# Tuning a minibinder against a Thermoprotei transposase

A surface that mixes greasy side chains with charged ones poses an awkward problem: a binder must cover the nonpolar parts without stripping water from charges it cannot pair. This site, on a transposase from Thermoprotei, was such a surface, with aromatic residues lying among lysines on its helices. Every structure and binding effect described here was computed, not measured.

Target sequence (possibly a single domain of the protein): MKRTNVVKLIIDKNTHEKLKELAVVTAKCWNEVNWLRMQQYKKGKRVNFAKTEKEVYEKYKHVLKVNAQQVARKNAEDWRSFFSLIEEKKEGKLPK

Starting 63-residue minibinder: MEKLLKRAKSLVKRIKDPMVKENGEEMYKNIKNIAEDDDFTEEEKLIFGKRPLTAHLKAFPNQ

Predicted structure:
């Protein structure tokens, strides 16, 4: 242990596969909440962030638990940035 | 949008892991659906279309 040994987890392969599965489900959740918000945006140029977050949490909570809410909140940051950009362009204040 | 779709398709072609490749194919479909949605302006298509690509790259950064 002290001299030159680096202990590597023997089960890294199984852990890697489970992490990949979780990453796939996380991406599916993110894409679904984004799709729901795009549908709202098409209809009224507005997004109900709380409702769409609840919808994907209810669908994904058994696999993702609170991560589903975090995914929806990260996506909401993208939407709020988009709305801010649109507002700045309407006012002619966008610096570039 | 043509450059974004080309980039996404090229990325999916390079993926070897079947699970990651399936996620990449879903990502490509999502971008294509956005690109073909006439309810969006070209600027909106670009902004919204980058989101599936970003999500895939965050999930699988070692592409």
């Amino acid at each position: 242990m002290k001299r030159t040994n680096v202990v590597k987890l023997i089960i890294d392969k199984n852990t890697h596969e489970k992490l990949k599965e979780l990453a796939v489900v996380t991406a599916k959740c993110w894409n679904e909440v984004n799709w729901l918000r795009m549908q709202q945006y098409k209809k009224g140029k507005r997004v109900n962030f709380a409702k769409t977050e609840k919808e994907v949490y209810e669908k994904y909570k058994h696999v993702l638990k609170v991560n589903a809410q975090q995914v929806a909140r990260k996506n909401a940051e993208d939407w709020r940035s988009f709305f801010s950009l649109i507002e700045e362009k309407k006012e002619g204040k966008l610096p570039k | 949008m043509e450059k974004l779709l080309k980039r996404a398709k090229s990325l999916v072609k390079r993926i070897k892991d079947p699970m990651v490749k399936e996620n990449g194919e879903e990502m490509y479909k999502n971008i294509k659906n956005i690109a073909e949605d006439d309810d969006f302006t070209e600027e909106e298509k670009l902004i919204f279309g980058k989101r599936p690509l970003t999500a895939h790259l965050k999930a699988f950064p070692n592409q």

The binder initially met the target through its second and third helices and nearby loops. Each trial mutated the running best, which at first was this starting design.

## Trial 1: N30Q

Predicted affinity for the N30Q variant went down. In the binder's second helix, Asn30 had only grazed target Asn31. The longer glutamine rested against that residue, while binder Phe60 lost touch with target Lys20. These small changes did not clearly explain the decline, and Asn30 stayed.

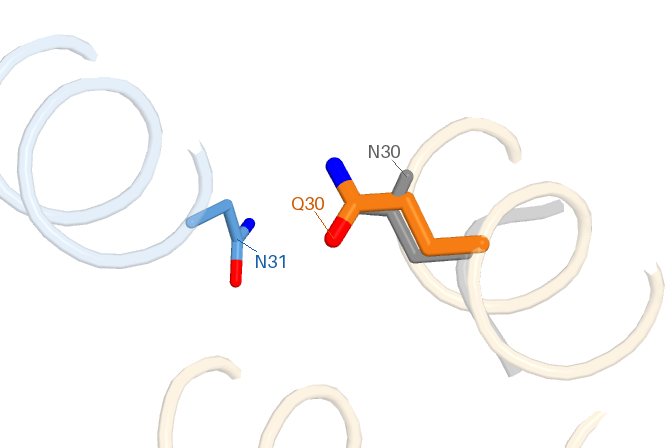
N30Q near target Asn31, with the old side chain gray, the new one orange and target residues blue. The close-ups each come from a single predicted structure, whose polar contacts are dashed; the discussion ignores those that don't recur across predictions.

## Trial 2: D17E, N30S and E44V

Given D17E, N30S and E44V, the binder was predicted to bind far worse. It could no longer be placed reliably on the target. Binder Asp17, in a loop, had formed a salt bridge with target Lys20, and Glu44, in the third helix, had hydrogen-bonded to target Tyr41 and leaned on Phe82. Valine cannot make that hydrogen bond, but the other mutations could also have contributed. All were discarded.

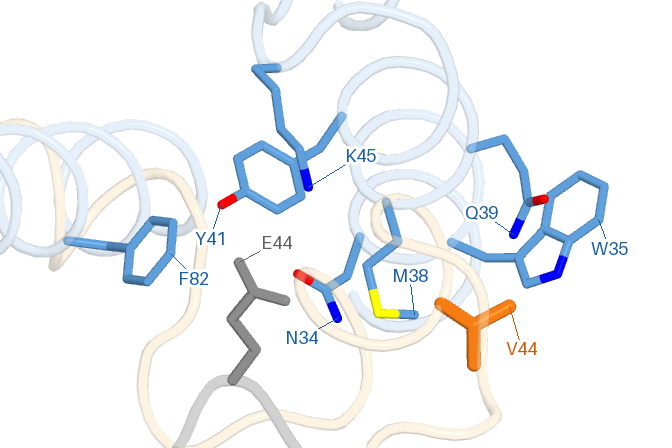
E44V laid onto the earlier design's pose, near target Met38, Tyr41 and Phe82.

## Trial 3: F40M and E44Q

The short version for F40M with E44Q: likely far worse binding. Again no dependable arrangement emerged. The binder's loop residue Phe40 had lain against target Met38 and Lys42. The pair removed both that aromatic ring and the charge at position 44, so neither loss could be blamed separately, and neither mutation was kept.

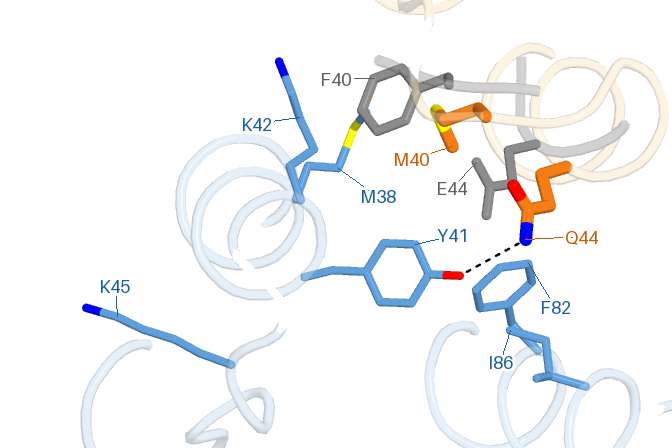
F40M and E44Q near target Met38, Tyr41, Lys42 and Phe82.

## Trial 4: F40M

Once F40M alone was in the sequence, computed affinity was far lower. This mutation was enough to leave the binder's position uncertain. Methionine is hydrophobic but flexible, and it probably could not replace the broad, rigid face that phenylalanine offered target Met38 and Lys42. Phe40 was retained.

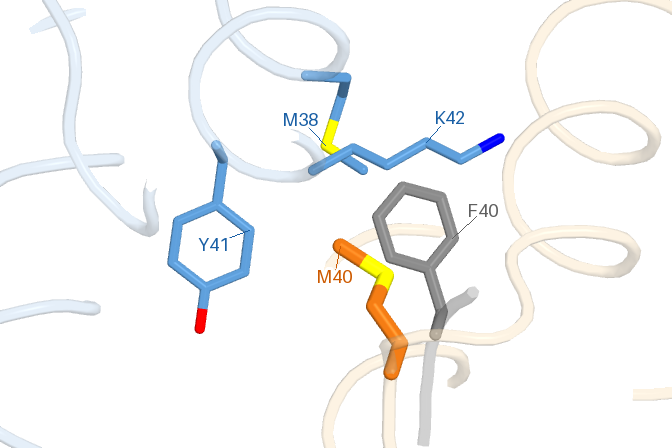
F40M beside target Met38, Tyr41 and Lys42.

## Trial 5: M19E and K58E

M19E and K58E, when placed in the running best, favorably shifted predicted binding. In the binder's second helix, Met19 had touched target Lys20, Glu21 and Val24; glutamate traded those contacts for a salt bridge with Lys20. In the third helix, binder Lys58 had sat close to target Lys74, and glutamate turned that repulsion into another salt bridge.

Neighboring contacts changed too: binder Phe40 reached target Tyr41, while binder Arg51 lost its hydrogen bond to target Asn34. Better charge matching was a plausible reason for the gain, although neither mutation was tested alone. Both entered the running best.

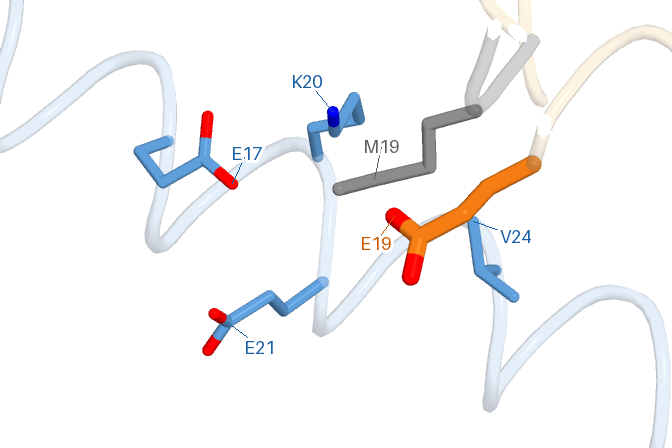
M19E among target Glu17, Lys20, Glu21 and Val24.

## Trial 6: A59K and F60Y

Computationally, the binder carrying A59K and F60Y bound far less favorably than the running best. No trustworthy complex was obtained. Binder Ala59, ending the third helix, had skimmed target Ala23 and Ala27, while Phe60 in the following loop covered Ala23, Val24 and Ala27. A charge or a hydroxyl may have been costly to bury on this nonpolar patch. The pair was dropped.

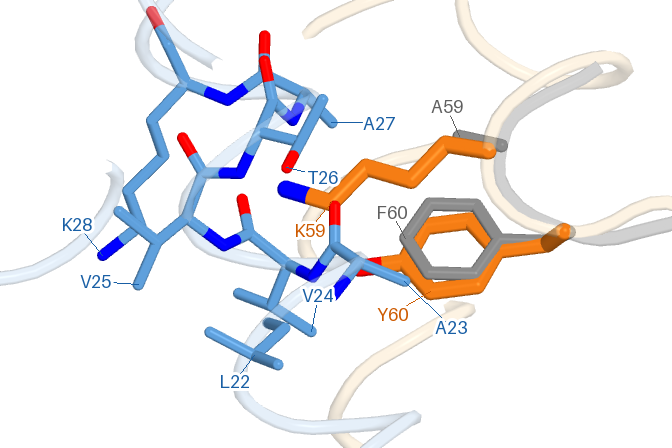
A59K and F60Y laid onto the earlier design's pose, near target Ala23, Val24 and Ala27.

## Trial 7: D37E and R51D

Predicted affinity for the D37E and R51D variant fell sharply. The binder again lacked a reliable placement. Its loop residue Asp37 had paired with target Lys42. Its third-helix Arg51 had stretched along target Trp30, Asp78 and Trp79, hydrogen-bonding to the backbone of Asp78. A short, negative aspartate would cover the tryptophans poorly and could repel Asp78, though D37E might have shared the blame. Neither was adopted.

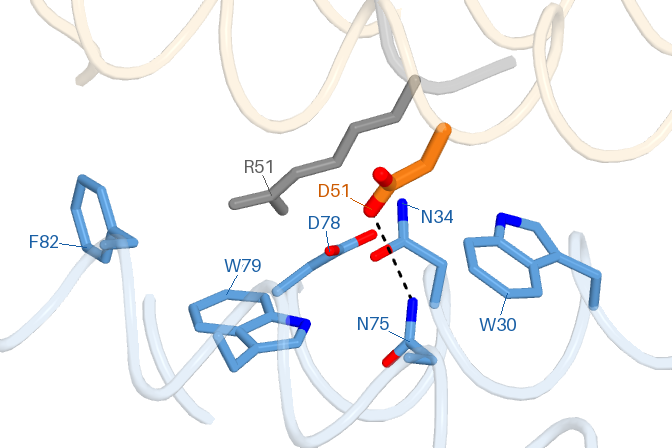
R51D near target Trp30, Asp78 and Trp79.

## Trial 8: E19M, R51I and A55L

With E19M, R51I and A55L, the binder was expected to bind much worse. It settled differently on the target. Binder Met19 touched target Glu21 in place of the Lys20 salt bridge. Binder Ile51 still met target Trp30 and Asp78, but lost Trp79 and the backbone hydrogen bond. In the same helix, Leu55 kept alanine's contact with target Trp30 and added Lys74. Branched bulk at 51 or 55 may have forced the movement. None of these mutations was kept.

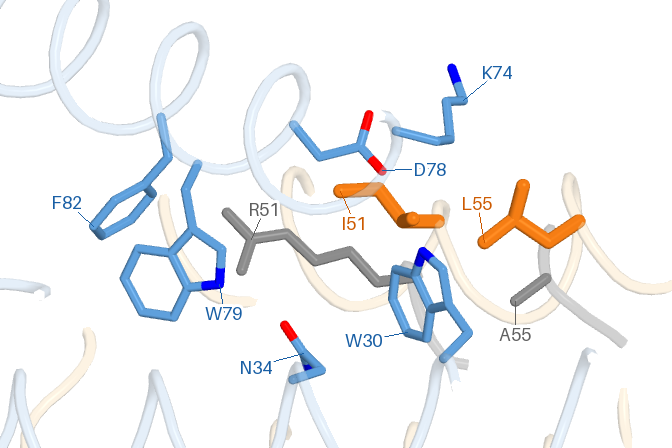
R51I and A55L near target Trp30, Lys74, Asp78 and Trp79.

## Trial 9: A59I

The verdict on A59I: likely better binding. Where the binder's alanine had hardly reached target Ala23 and Ala27, isoleucine nestled against both and against Thr26. Elsewhere, binder Pro52 gained contact with target Trp30, and binder Asp39 with target Lys42. Small target side chains seemed to leave room that a larger nonpolar residue could fill. Ile59 joined the running best.

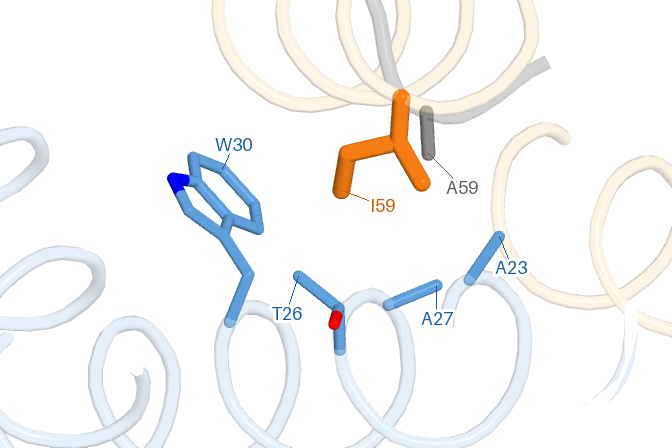
A59I beside target Ala23, Thr26, Ala27 and Trp30.

## Trial 10: E44N

With E44N in the sequence, modelled affinity was far lower. The binder's shorter, neutral asparagine gave up glutamate's hydrogen bond to target Tyr41 and its packing against Tyr41 and Phe82, merely brushing Leu85. Binder Asp37, Asp39 and Phe40 all lost hold of target Lys42, and new contacts elsewhere did not compensate. Glu44 appeared to help seat this whole region, and it stayed.

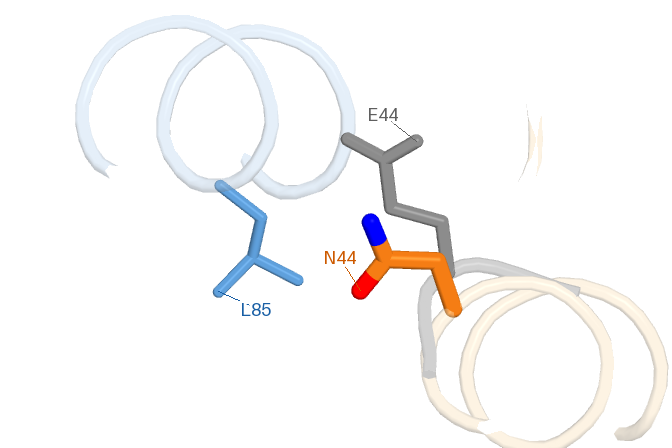
E44N near target Leu85, with the old binder laid onto the new pose.

## Trial 11: E19M, D38P and R51M

Placed in the running best, E19M, D38P and R51M left predicted binding about where it was. Binder Met19 exchanged the salt bridge to target Lys20 for contacts with Glu21 and Val24. Position 38, in a binder loop, had no lasting contact before or after. Binder Met51 lost arginine's hydrogen bond but, unlike isoleucine, still reached target Trp30, Asp78 and Trp79. This suggested that a long, unbranched chain mattered more there than charge. The running best was unchanged.

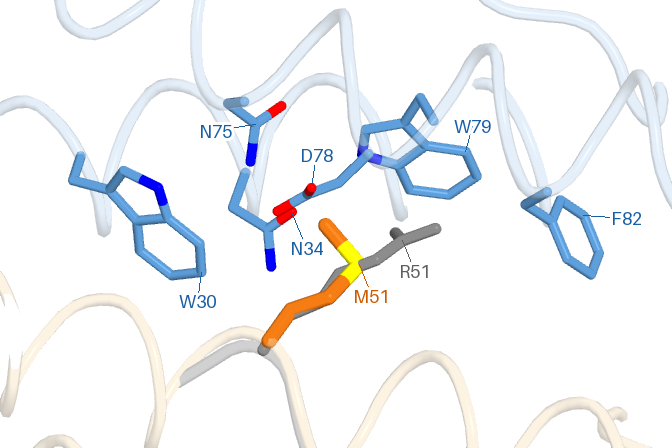
R51M near target Trp30, Asp78 and Trp79.

## Trial 12: F48L, R51M and P52Q

In the prediction, the binder carrying F48L, R51M and P52Q bound more favorably than the running best. All lay in its third helix. Leu48 kept phenylalanine's contacts with target Trp79 and Phe82 but released Met38 and Tyr41. Met51 lay against target Asp78 and Trp79, without arginine's hydrogen bond or Trp30 contact. Gln52 swapped proline's contact with Trp30 for a hydrogen bond to target Asn31, and binder Ile47 reached target Leu85.

Removing a proline may also have steadied the helix, since proline lacks the backbone NH that helical hydrogen bonding uses. No mutation could be credited individually, and all were carried forward.

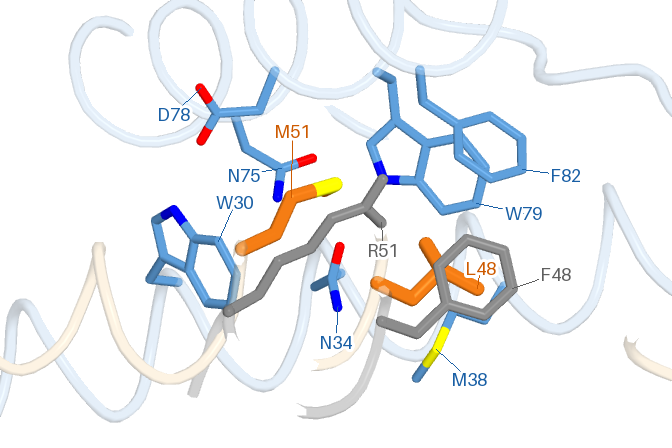
F48L and R51M near target Met38, Asp78, Trp79 and Phe82.

## Trial 13: E26M

Predicted affinity for the E26M variant stayed about the same. Whether glutamate or methionine, this residue in the binder's second helix scarcely met target Asn31, so its chemistry probably mattered little. Binder Met51 and Gln52 gained contact with target Trp30, while Gln52 lost its hydrogen bond to Asn31. Glu26 remained.

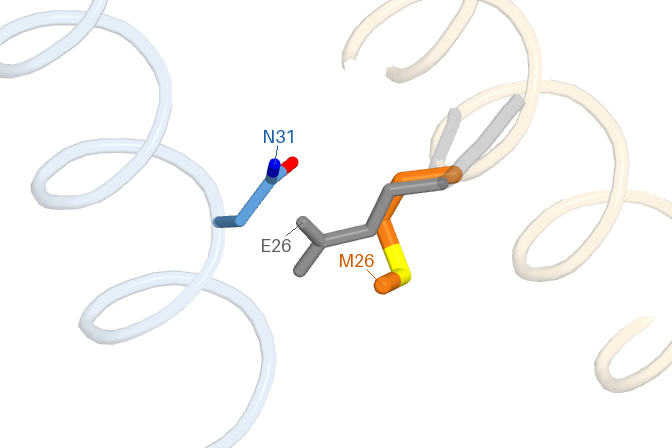
E26M near target Asn31.

## Trial 14: I34V

Given I34V, the binder was predicted to bind much as before. Valine, one carbon smaller, preserved this second-helix position's contact with target Met38, although binder Phe40 slipped away from that methionine. Either branched hydrophobe seemed adequate, and Ile34 was left in place.

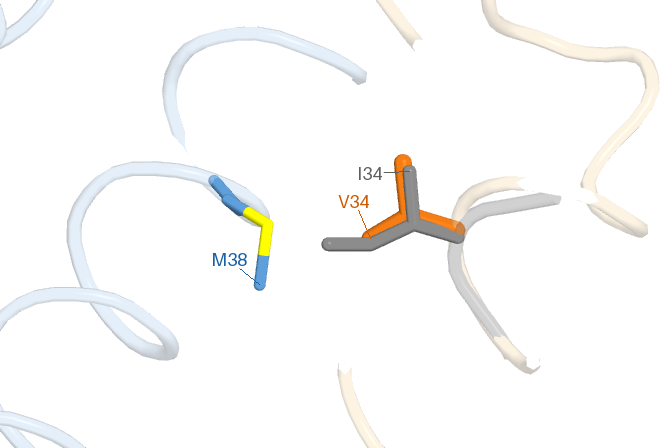
I34V beside target Met38.

## Trial 15: E43Y

The short version for E43Y: likely no change. Early in the binder's third helix, Glu43 had formed a salt bridge with target Lys89. Tyrosine instead spread across target Leu85, Ile86 and Lys89. The added packing may have offset the lost ion pair, and the mutation was not taken up.

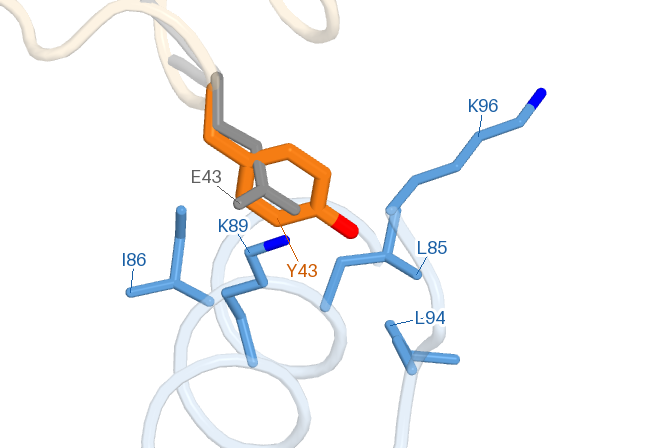
E43Y near target Leu85, Ile86 and Lys89.

## Trial 16: E44W

Once E44W was introduced, expected affinity was far lower. The binder's tryptophan lay against target Phe82, Ile86 and Lys89 but abandoned Tyr41, and binder Ile47 lost contact with target Leu85. As with asparagine, the hydrogen bond to Tyr41 was gone, and extra hydrophobic surface apparently could not replace it. Glu44 was kept.

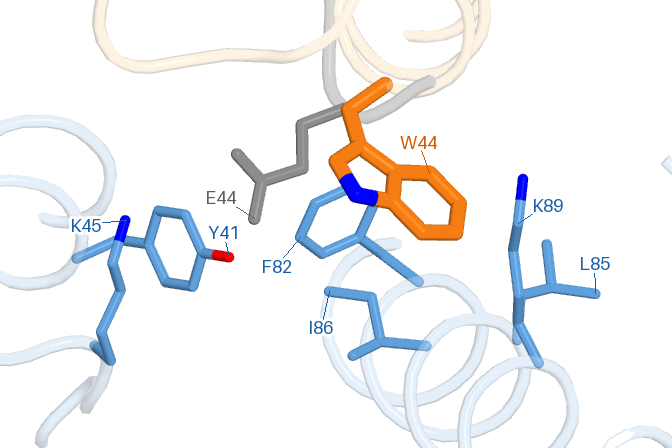
E44W among target Tyr41, Phe82, Ile86 and Lys89.

## Trial 17: E43K

E43K, placed in the running best, left computed binding essentially unchanged. Although the salt bridge with target Lys89 disappeared, the binder's lysine rested against Ile86 and Lys89 and hydrogen-bonded to the backbone of Leu85. Tolerance of even a charge reversal suggested that this salt bridge was dispensable. Glu43 stayed.

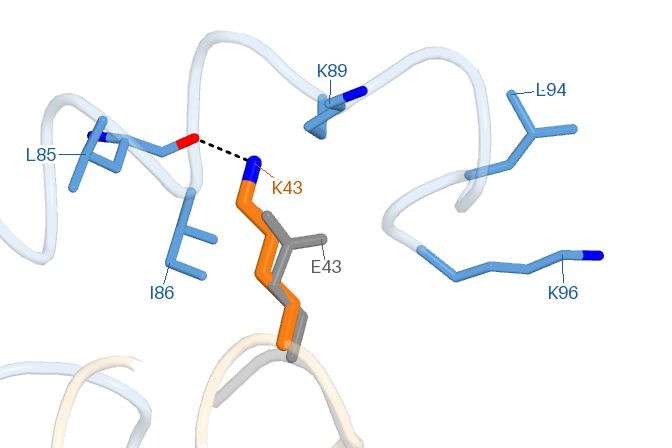
E43K near target Leu85, Ile86 and Lys89.

## The final design and what the target wants

The overall best came from trial 12 and carried M19E, F48L, R51M, P52Q, K58E and A59I. It had a confidently modelled interface and was predicted to bind far better than the starting design.

Final sequence: MEKLLKRAKSLVKRIKDPEVKENGEEMYKNIKNIAEDDDFTEEEKLILGKMQLTAHLEIFPNQ

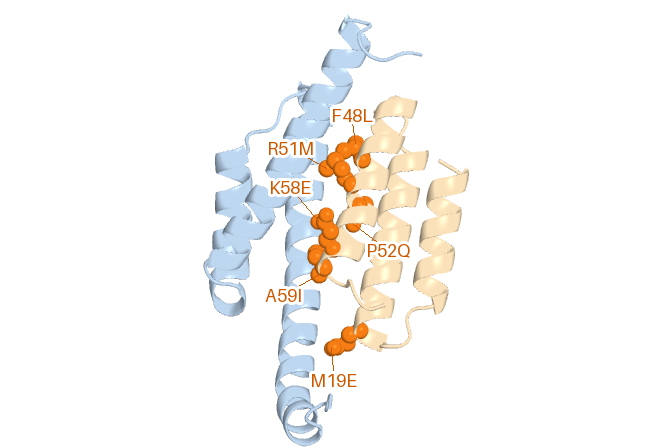
The final complex, with the target pale blue, the binder pale orange and side chains that differ from the start as orange spheres.

The predictions favored two binder anchors: an aromatic Phe40 against target Met38, Tyr41 and Lys42, and Glu44 hydrogen-bonded to target Tyr41. They also favored nonpolar cover, with binder Ile59 and Phe60 over the target's Ala23, Val24 and Ala27 patch, and Ile47, Leu48 and Met51 along its Trp79, Phe82 and Leu85 surface. Position 51 appeared to need a long, unbranched side chain, and Gln52 offered a polar partner to target Asn31.

Around these contacts, the favored design set acids against target lysines: Asp17 with Lys20, Asp37 with Lys42 and Glu58 with Lys74. Glu19 was less clearly useful, as its salt bridge did not persist in the final model. Binder positions 26, 34 and 43 tolerated the substitutions tried.

The predictions argued most directly against replacing Phe40 or Glu44, and less strongly against glutamine at 30. On the weaker evidence of combined mutations, they also discouraged aspartate or isoleucine at 51, added bulk at 55, and charged or polar groups at 59 and 60.